# Reshaping a minibinder's interface with the Obg domain of GTP-binding protein 10

The starting design was a 73-residue minibinder that laid two helices against a surface made mostly of loops on the Obg domain of zebrafish (Danio rerio) GTP-binding protein 10.

Target sequence: GNFVDNVRLYVRGGTGGMGLPRLGGHGGDGGDVWVVAKKDTRLKQIKDKHPDKRFIAGVGSNSSIQALRGAKGEDVEVFAPTGISVTSDHGRMLGELNREGDKLLVAKGGRGGSPQSGFLPNKGQTRNIRLDLKLI

Starting binder: MKNKKLTKEEDKKISKIVFSDLVEYYKDSAEMRKKFIEFLKDEDLKDLFLEMLDENEEKFSPEIVEEYRKALQ

Here is the predicted structure of the unmutated complex.
């Protein structure tokens, strides 16, 4: 039928940007992926708008001579209905979204390159998650 | 400021400057060069890096240049 009561998504935070050793520049952090509750949203809309069900946040900017602190990568927001639960691929409950505007971090961006990392950035968190409509 | 996107060529130039700086920074650390090589492979940046290396070969020791070339071929 047309009714969708659950959806599985691939989410990935953005990779951080590279640092610049000569000037001590820090790369920007990768963007985060969020699930955001929005009234008048249905899970089917996620599948229709994003058939591949993949959400990948923006890469953090490299450090440069013009901007020694690289910019953070763009966040991605996945709009979902109110009254859902969110579970990771390992069965861990990540949270519930009960009211419009509730926001849940589902994949954190990677840290930008810094002196402590030898100026190499980290990859963003990668997860498969499941959104389920809750039953009363 | 206007919402300005870098062209593909401008982004490549910025990346190459960072790559060149990292090659120099890691010149005395085989461990860091290995980590850098793995990063370049994981992020699908090897071709751009090798392009930078070809353009700046004279700036680096021949031994280090050969190490990167062998690892990334």
């Amino acid at each position: 039928g047309n009714f969708v009561d659950n959806v599985r998504l691939y989410v990935r935070g953005g990779t951080g940007g590279m640092g610049l050793p000569r000037l001590g520049g820090h790369g920007g952090d990768g963007g985060d992926v969020w699930v955001v509750a929005k009234k008048d949203t249905r899970l089917k809309q996620i599948k229709d708008k994003h058939p591949d069900k993949r959400f990948i946040a923006g890469v953090g900017s490299n450090s440069s001579i013009q901007a020694l602190r690289g910019a953070k990568g763009e966040d991605v927001e996945v709009f979902a209905p109110t009254g859902i639960s969110v579970t990771s691929d390992h069965g861990r409950m990540l949270g519930e979204l009960n009211r419009e505007g509730d926001k849940l971090l589902v994949a954190k961006g990677g840290r930008g390159g810094s002196p402590q990392s030898g100026f190499l950035p980290n990859k963003g968190q990668t997860r498969n998650i499941r959104l389920d409509l809750k039953l009363i | 400021m206007k919402n300005k996107k870098l062209t593909k060529e401008e982004d490549k130039k910025i990346s190459k400057i960072v790559f060149s700086d990292l090659v120099e920074y890691y010149k005395d650390s085989a461990e860091m060069r290995k980590k850098f090589i793995e990063f370049l492979k994981d992020e699908d940046l090897k071709d751009l890096f090798l392009e930078m290396l070809d353009e700046n070969e004279e700036k680096f020791s021949p031994e280090i240049v050969e190490e990167y070339r062998k690892a990334l071929q």

From binder helix 1, Val18 and Phe19 rested on target Met18, while Asp21, Leu22 and Tyr25 covered target Leu20 through Arg22. Helix 2 lay across target Thr15, Met18, Leu120, Pro121 and Lys123. All structures and outcomes here were computed, and none was measured. A script made each variant from the best design so far, called the incumbent.

## Around target Lys123, Leu120 and Pro21

The first replacement, Asp42→Trp, changed a helix 2 residue that formed a salt bridge with target Lys123. The modelled interaction got weaker, and the binder could not be placed reliably. Trading a complementary charge for a bulky neutral ring was a plausible cause.

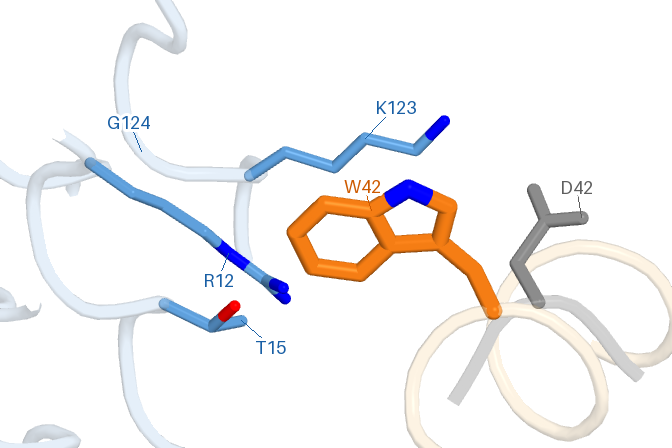
Asp42→Trp beside target Arg12, Thr15 and Lys123, with the old side chain gray, the new one orange and target residues blue. The close-ups each come from a single predicted structure, whose polar contacts are dashed; only those that persist from model to model count as bonds in the text.

Phe36→Asn replaced a binder ring that lay against target Leu120. This also weakened the modelled interaction. No dependable structure emerged, but a short, polar amide would probably cover a leucine poorly.

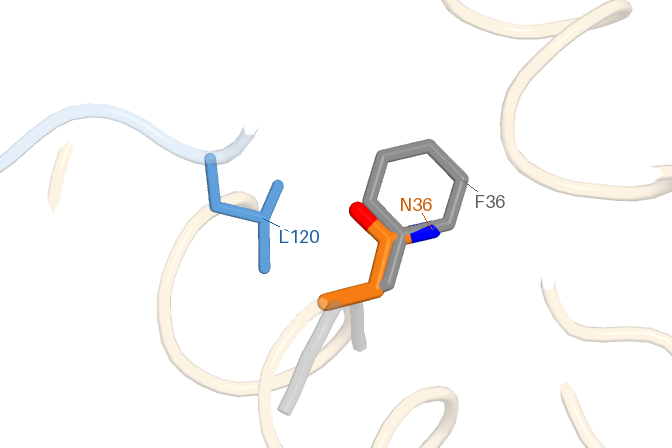
Phe36→Asn next to target Leu120.

On helix 1, Asp21→Arg reversed the charge of a residue touching target Leu20 and Arg22. The result was a weaker modelled interaction with uncertain geometry. Repulsion between the new arginine and target Arg22 was the likely problem.

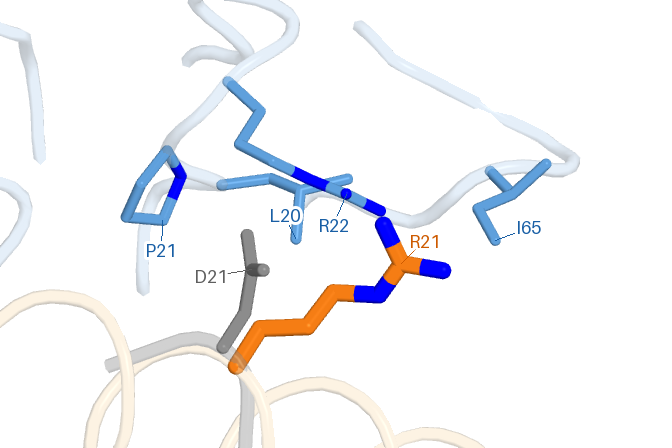
Asp21→Arg with target Leu20, Pro21, Arg22 and Ile65.

Binder Leu22 sat against target Pro21, and Leu22→Phe made it aromatic. The modelled interaction weakened. The new contacts could not be trusted, though with both residues hydrophobic, the ring's size or shape was the natural suspect.

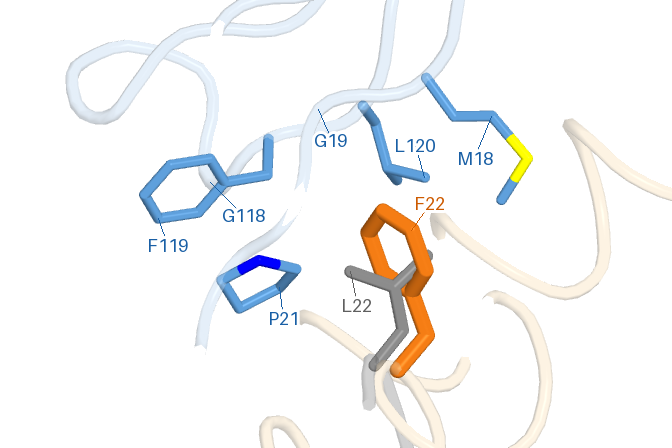
Leu22→Phe among target Met18, Pro21, Phe119 and Leu120.

Phe39→Leu altered a helix 2 residue that spanned target Met18, Leu120 and Pro121. The modelled interaction got stronger, and this variant became the incumbent. Leu39 retained the contacts with Met18 and Pro121, and binder Phe36 now reached target Met18 too. The smaller side chain may have let its neighbour settle closer.

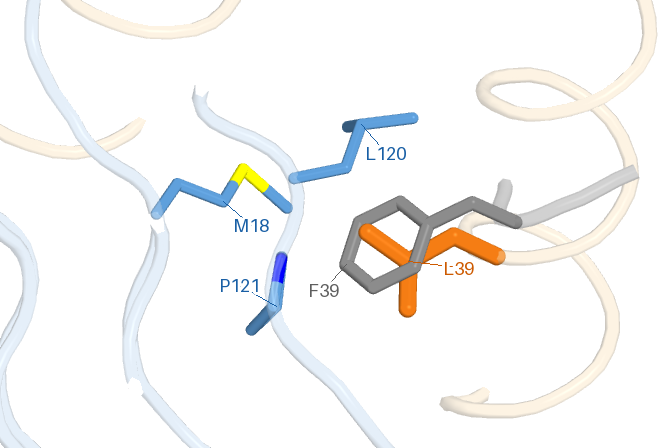
Phe39→Leu with target Met18, Leu120 and Pro121.

Tyr25→Lys exchanged the binder ring resting on target Pro21 and Phe119 for a flexible, charged chain. The modelled interaction became much weaker, leaving no credible arrangement of the complex. Aromatic faces pack well against proline and phenylalanine, and lysine presumably could not supply that surface.

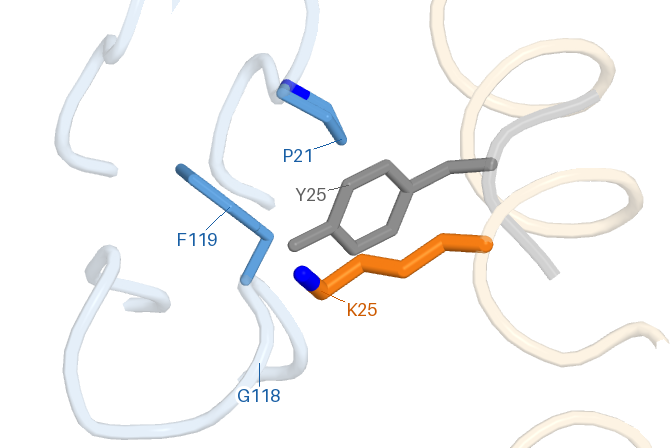
Tyr25→Lys near target Pro21, Gly118 and Phe119.

## Target Met18 and the charged contacts

Binder Phe19 leaned on target Met18, and the next variant carried Phe19→Met. A stronger modelled interaction made it the incumbent, with Leu39 retained. The new methionine still touched Met18. Elsewhere, binder Ser15 gained a hydrogen bond to target Asn62, while binder Glu43 lost a salt bridge with target Arg12. A flexible side chain perhaps allowed a favourable shift of the binder.

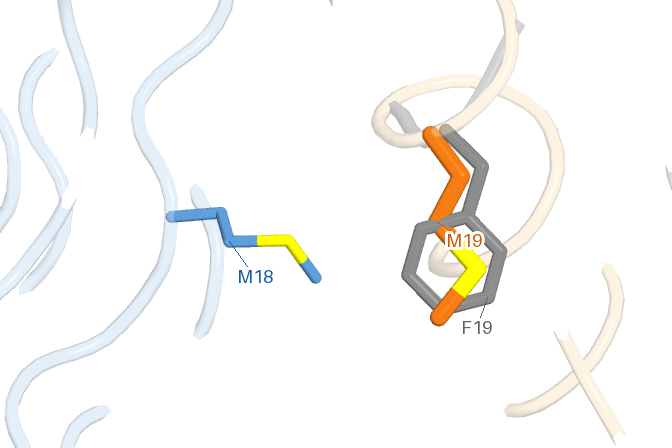
Phe19→Met beside target Met18.

Asp42→Thr put a small, neutral residue in place of the binder's salt-bridge partner for target Lys123. The modelled interaction came out weaker. Threonine still touched the lysine but could not pair with its charge. Since both threonine and tryptophan had fallen short, the missing carboxylate was a better common explanation than bulk.

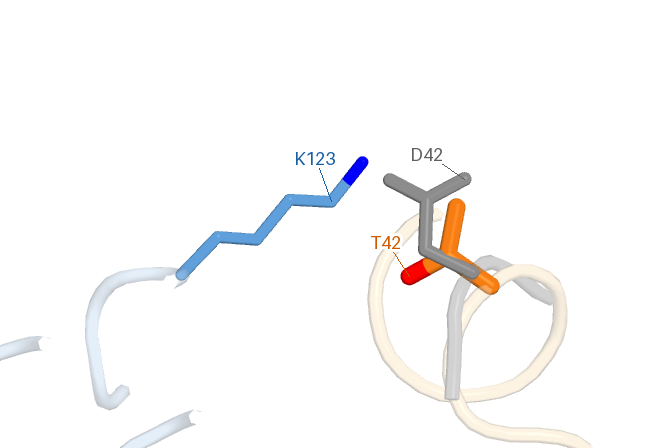
Asp42→Thr beside target Lys123.

In the incumbent, binder Asp21 touched target Leu20 and formed a salt bridge with target Arg22. Asp21→Lys made the modelled interaction far weaker, and the binder's position became uncertain. As with arginine earlier, a positive charge facing Arg22 was probably to blame.

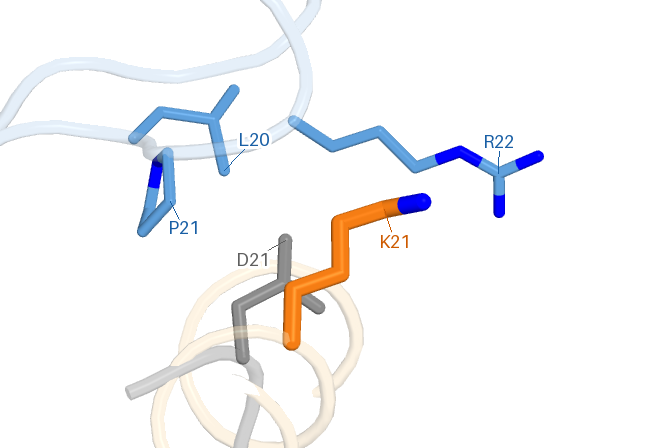
Asp21→Lys with target Leu20, Pro21 and Arg22.

Met19→Val shortened the binder's recently acquired contact with target Met18. The modelled interaction weakened sharply, with no reliable structure to inspect. Valine may have lacked the reach of methionine and phenylalanine, and its branch next to the backbone is also less suited to a helix.

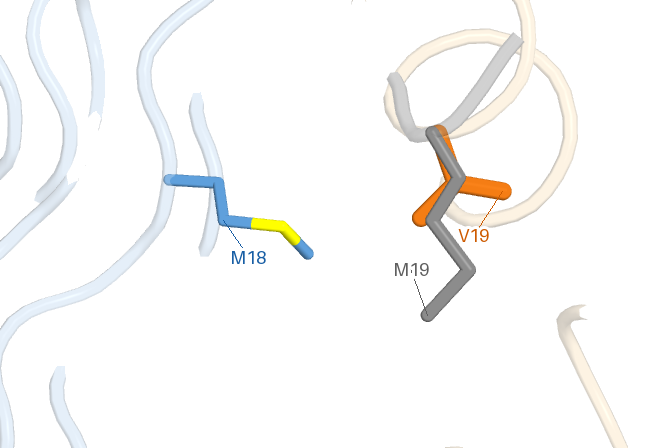
Met19→Val next to target Met18.

## The target loop from Gly118 to Pro121

Binder Tyr26 formed a hydrogen bond with the backbone of target Gly118. With Tyr26→Gln, the modelled interaction stayed about the same, so the incumbent remained. Glutamine only grazed Gly118 and Leu120, but binder Leu22 picked up contacts with target Phe119 and Leu120. That packing may have offset the lost bond.

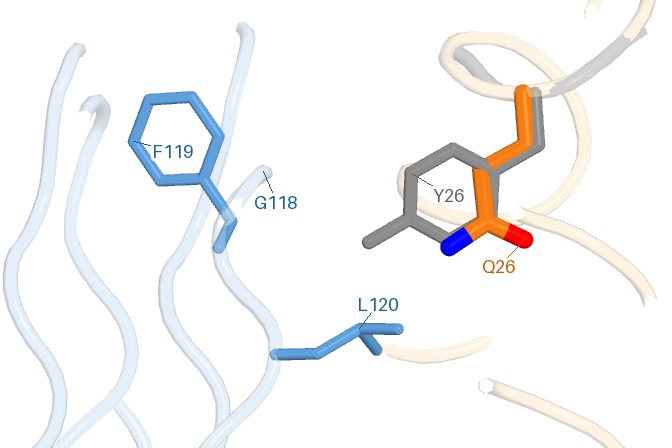
Tyr26→Gln with target Gly118, Phe119 and Leu120.

Tyr26→Leu swapped the same hydrogen-bonding ring for a purely hydrophobic side chain. Again the modelled interaction was essentially unchanged, and tyrosine stayed. Leu26 rested on target Leu120, and binder Leu22 made the same additional contacts, suggesting another roughly even exchange of a polar bond for packing.

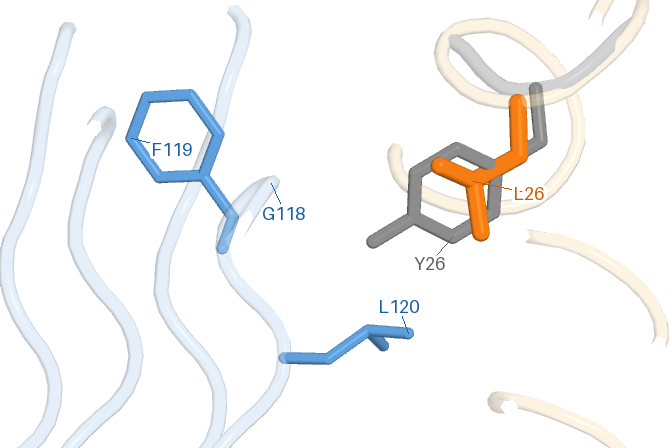
Tyr26→Leu near target Gly118, Phe119 and Leu120.

Leu39→Ile changed a binder residue that, in the incumbent, touched target Met18, Leu120 and Pro121. A far weaker modelled interaction followed, and the complex could not be predicted with confidence. Because the two residues are isomers, the result pointed to shape: branching closer to the backbone probably disturbed the packing or the helix.

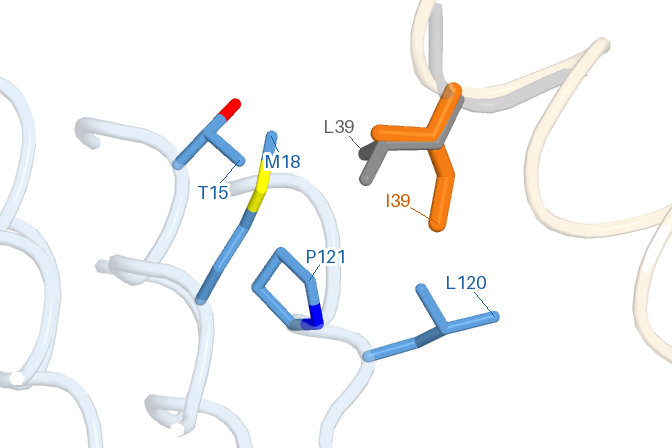
Leu39→Ile among target Thr15, Met18, Leu120 and Pro121.

## Along binder helix 1

Val18→Trp greatly enlarged a binder side chain lying against target Met18. The modelled interaction got much weaker. Without a trustworthy structure the cause remained unsettled, but the indole probably needed more room than the neighbouring target loops offered.

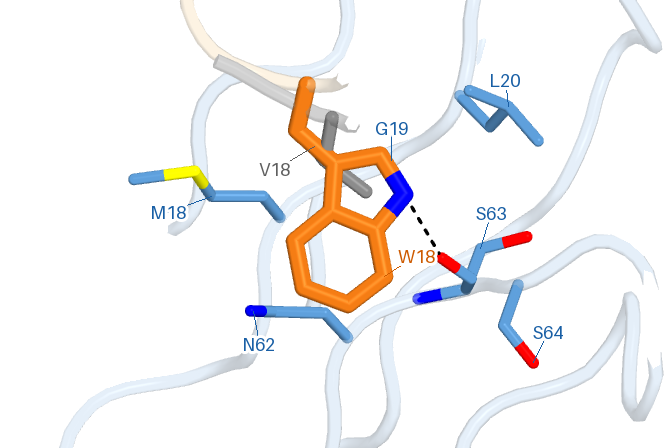
Val18→Trp with target Met18 through Leu20 and Asn62 through Ser64.

Tyr26→His placed a smaller ring at the binder position bonded to the backbone of target Gly118. The modelled interaction strengthened, and His26 joined Met19 and Leu39 in the incumbent. Histidine kept the hydrogen bond and also nestled against Gly118, while binder Leu22 gained contacts with target Phe119 and Leu120. Glutamine and leucine had brought those Leu22 contacts too, so histidine's advantage likely lay in allowing them while still holding Gly118.

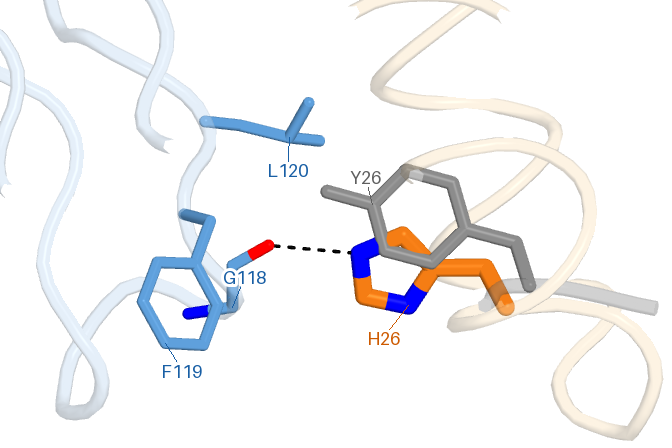
Tyr26→His beside target Gly118, Phe119 and Leu120.

Ile14→Leu moved the branch point of a binder residue touching target Ser64. The modelled interaction grew stronger, and the replacement was kept. Leu14 reached target Ile65 as well as Ser64, and that added hydrophobic contact plausibly explained the gain.

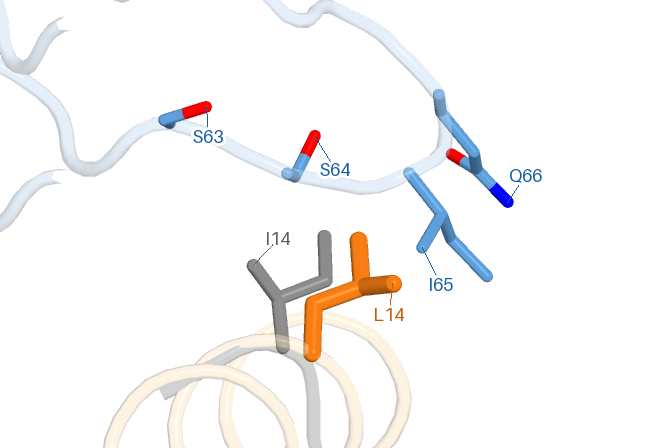
Ile14→Leu with target Ser63, Ser64, Ile65 and Gln66.

## The interface as a whole

The best design combined Ile14→Leu, Phe19→Met, Tyr26→His and Phe39→Leu. Its modelled interaction was far stronger than that of the starting design, and its interface was predicted with confidence.

Final binder: MKNKKLTKEEDKKLSKIVMSDLVEYHKDSAEMRKKFIELLKDEDLKDLFLEMLDENEEKFSPEIVEEYRKALQ

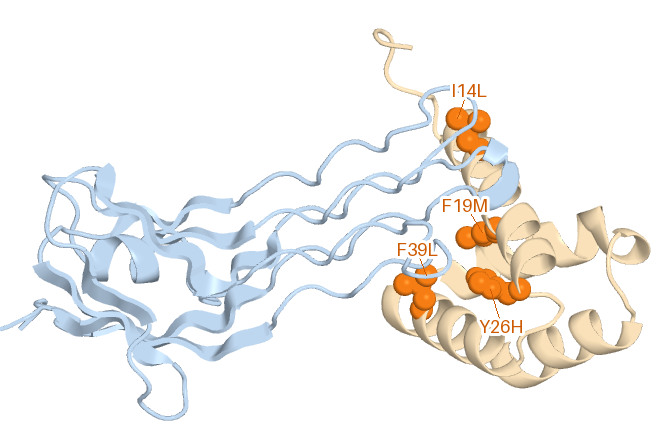
The final complex, with the target pale blue, the binder pale orange and side chains that differ from the start as orange spheres.

The predictions favoured closely fitted hydrophobic side chains around target Met18, Pro21, Phe119 and Leu120. On the binder, that meant a small Val18, a long and flexible Met19, leucines at 22 and 39, and aromatic rings at 25 and 36, with Leu14 extending the packing to target Ile65. The preferred polar partners were histidine at 26 for the backbone of target Gly118, and aspartates at 21 and 42 facing target Arg22 and Lys123.

The changes to avoid in the binder, by these predictions, were a positive charge at 21, loss of the acid at 42, large rings at 18 or 22, and non-aromatic polar residues at 25 or 36. Even among hydrophobic residues shape mattered, and the β-branched choices, valine at 19 and isoleucine at 39, were strongly disfavoured.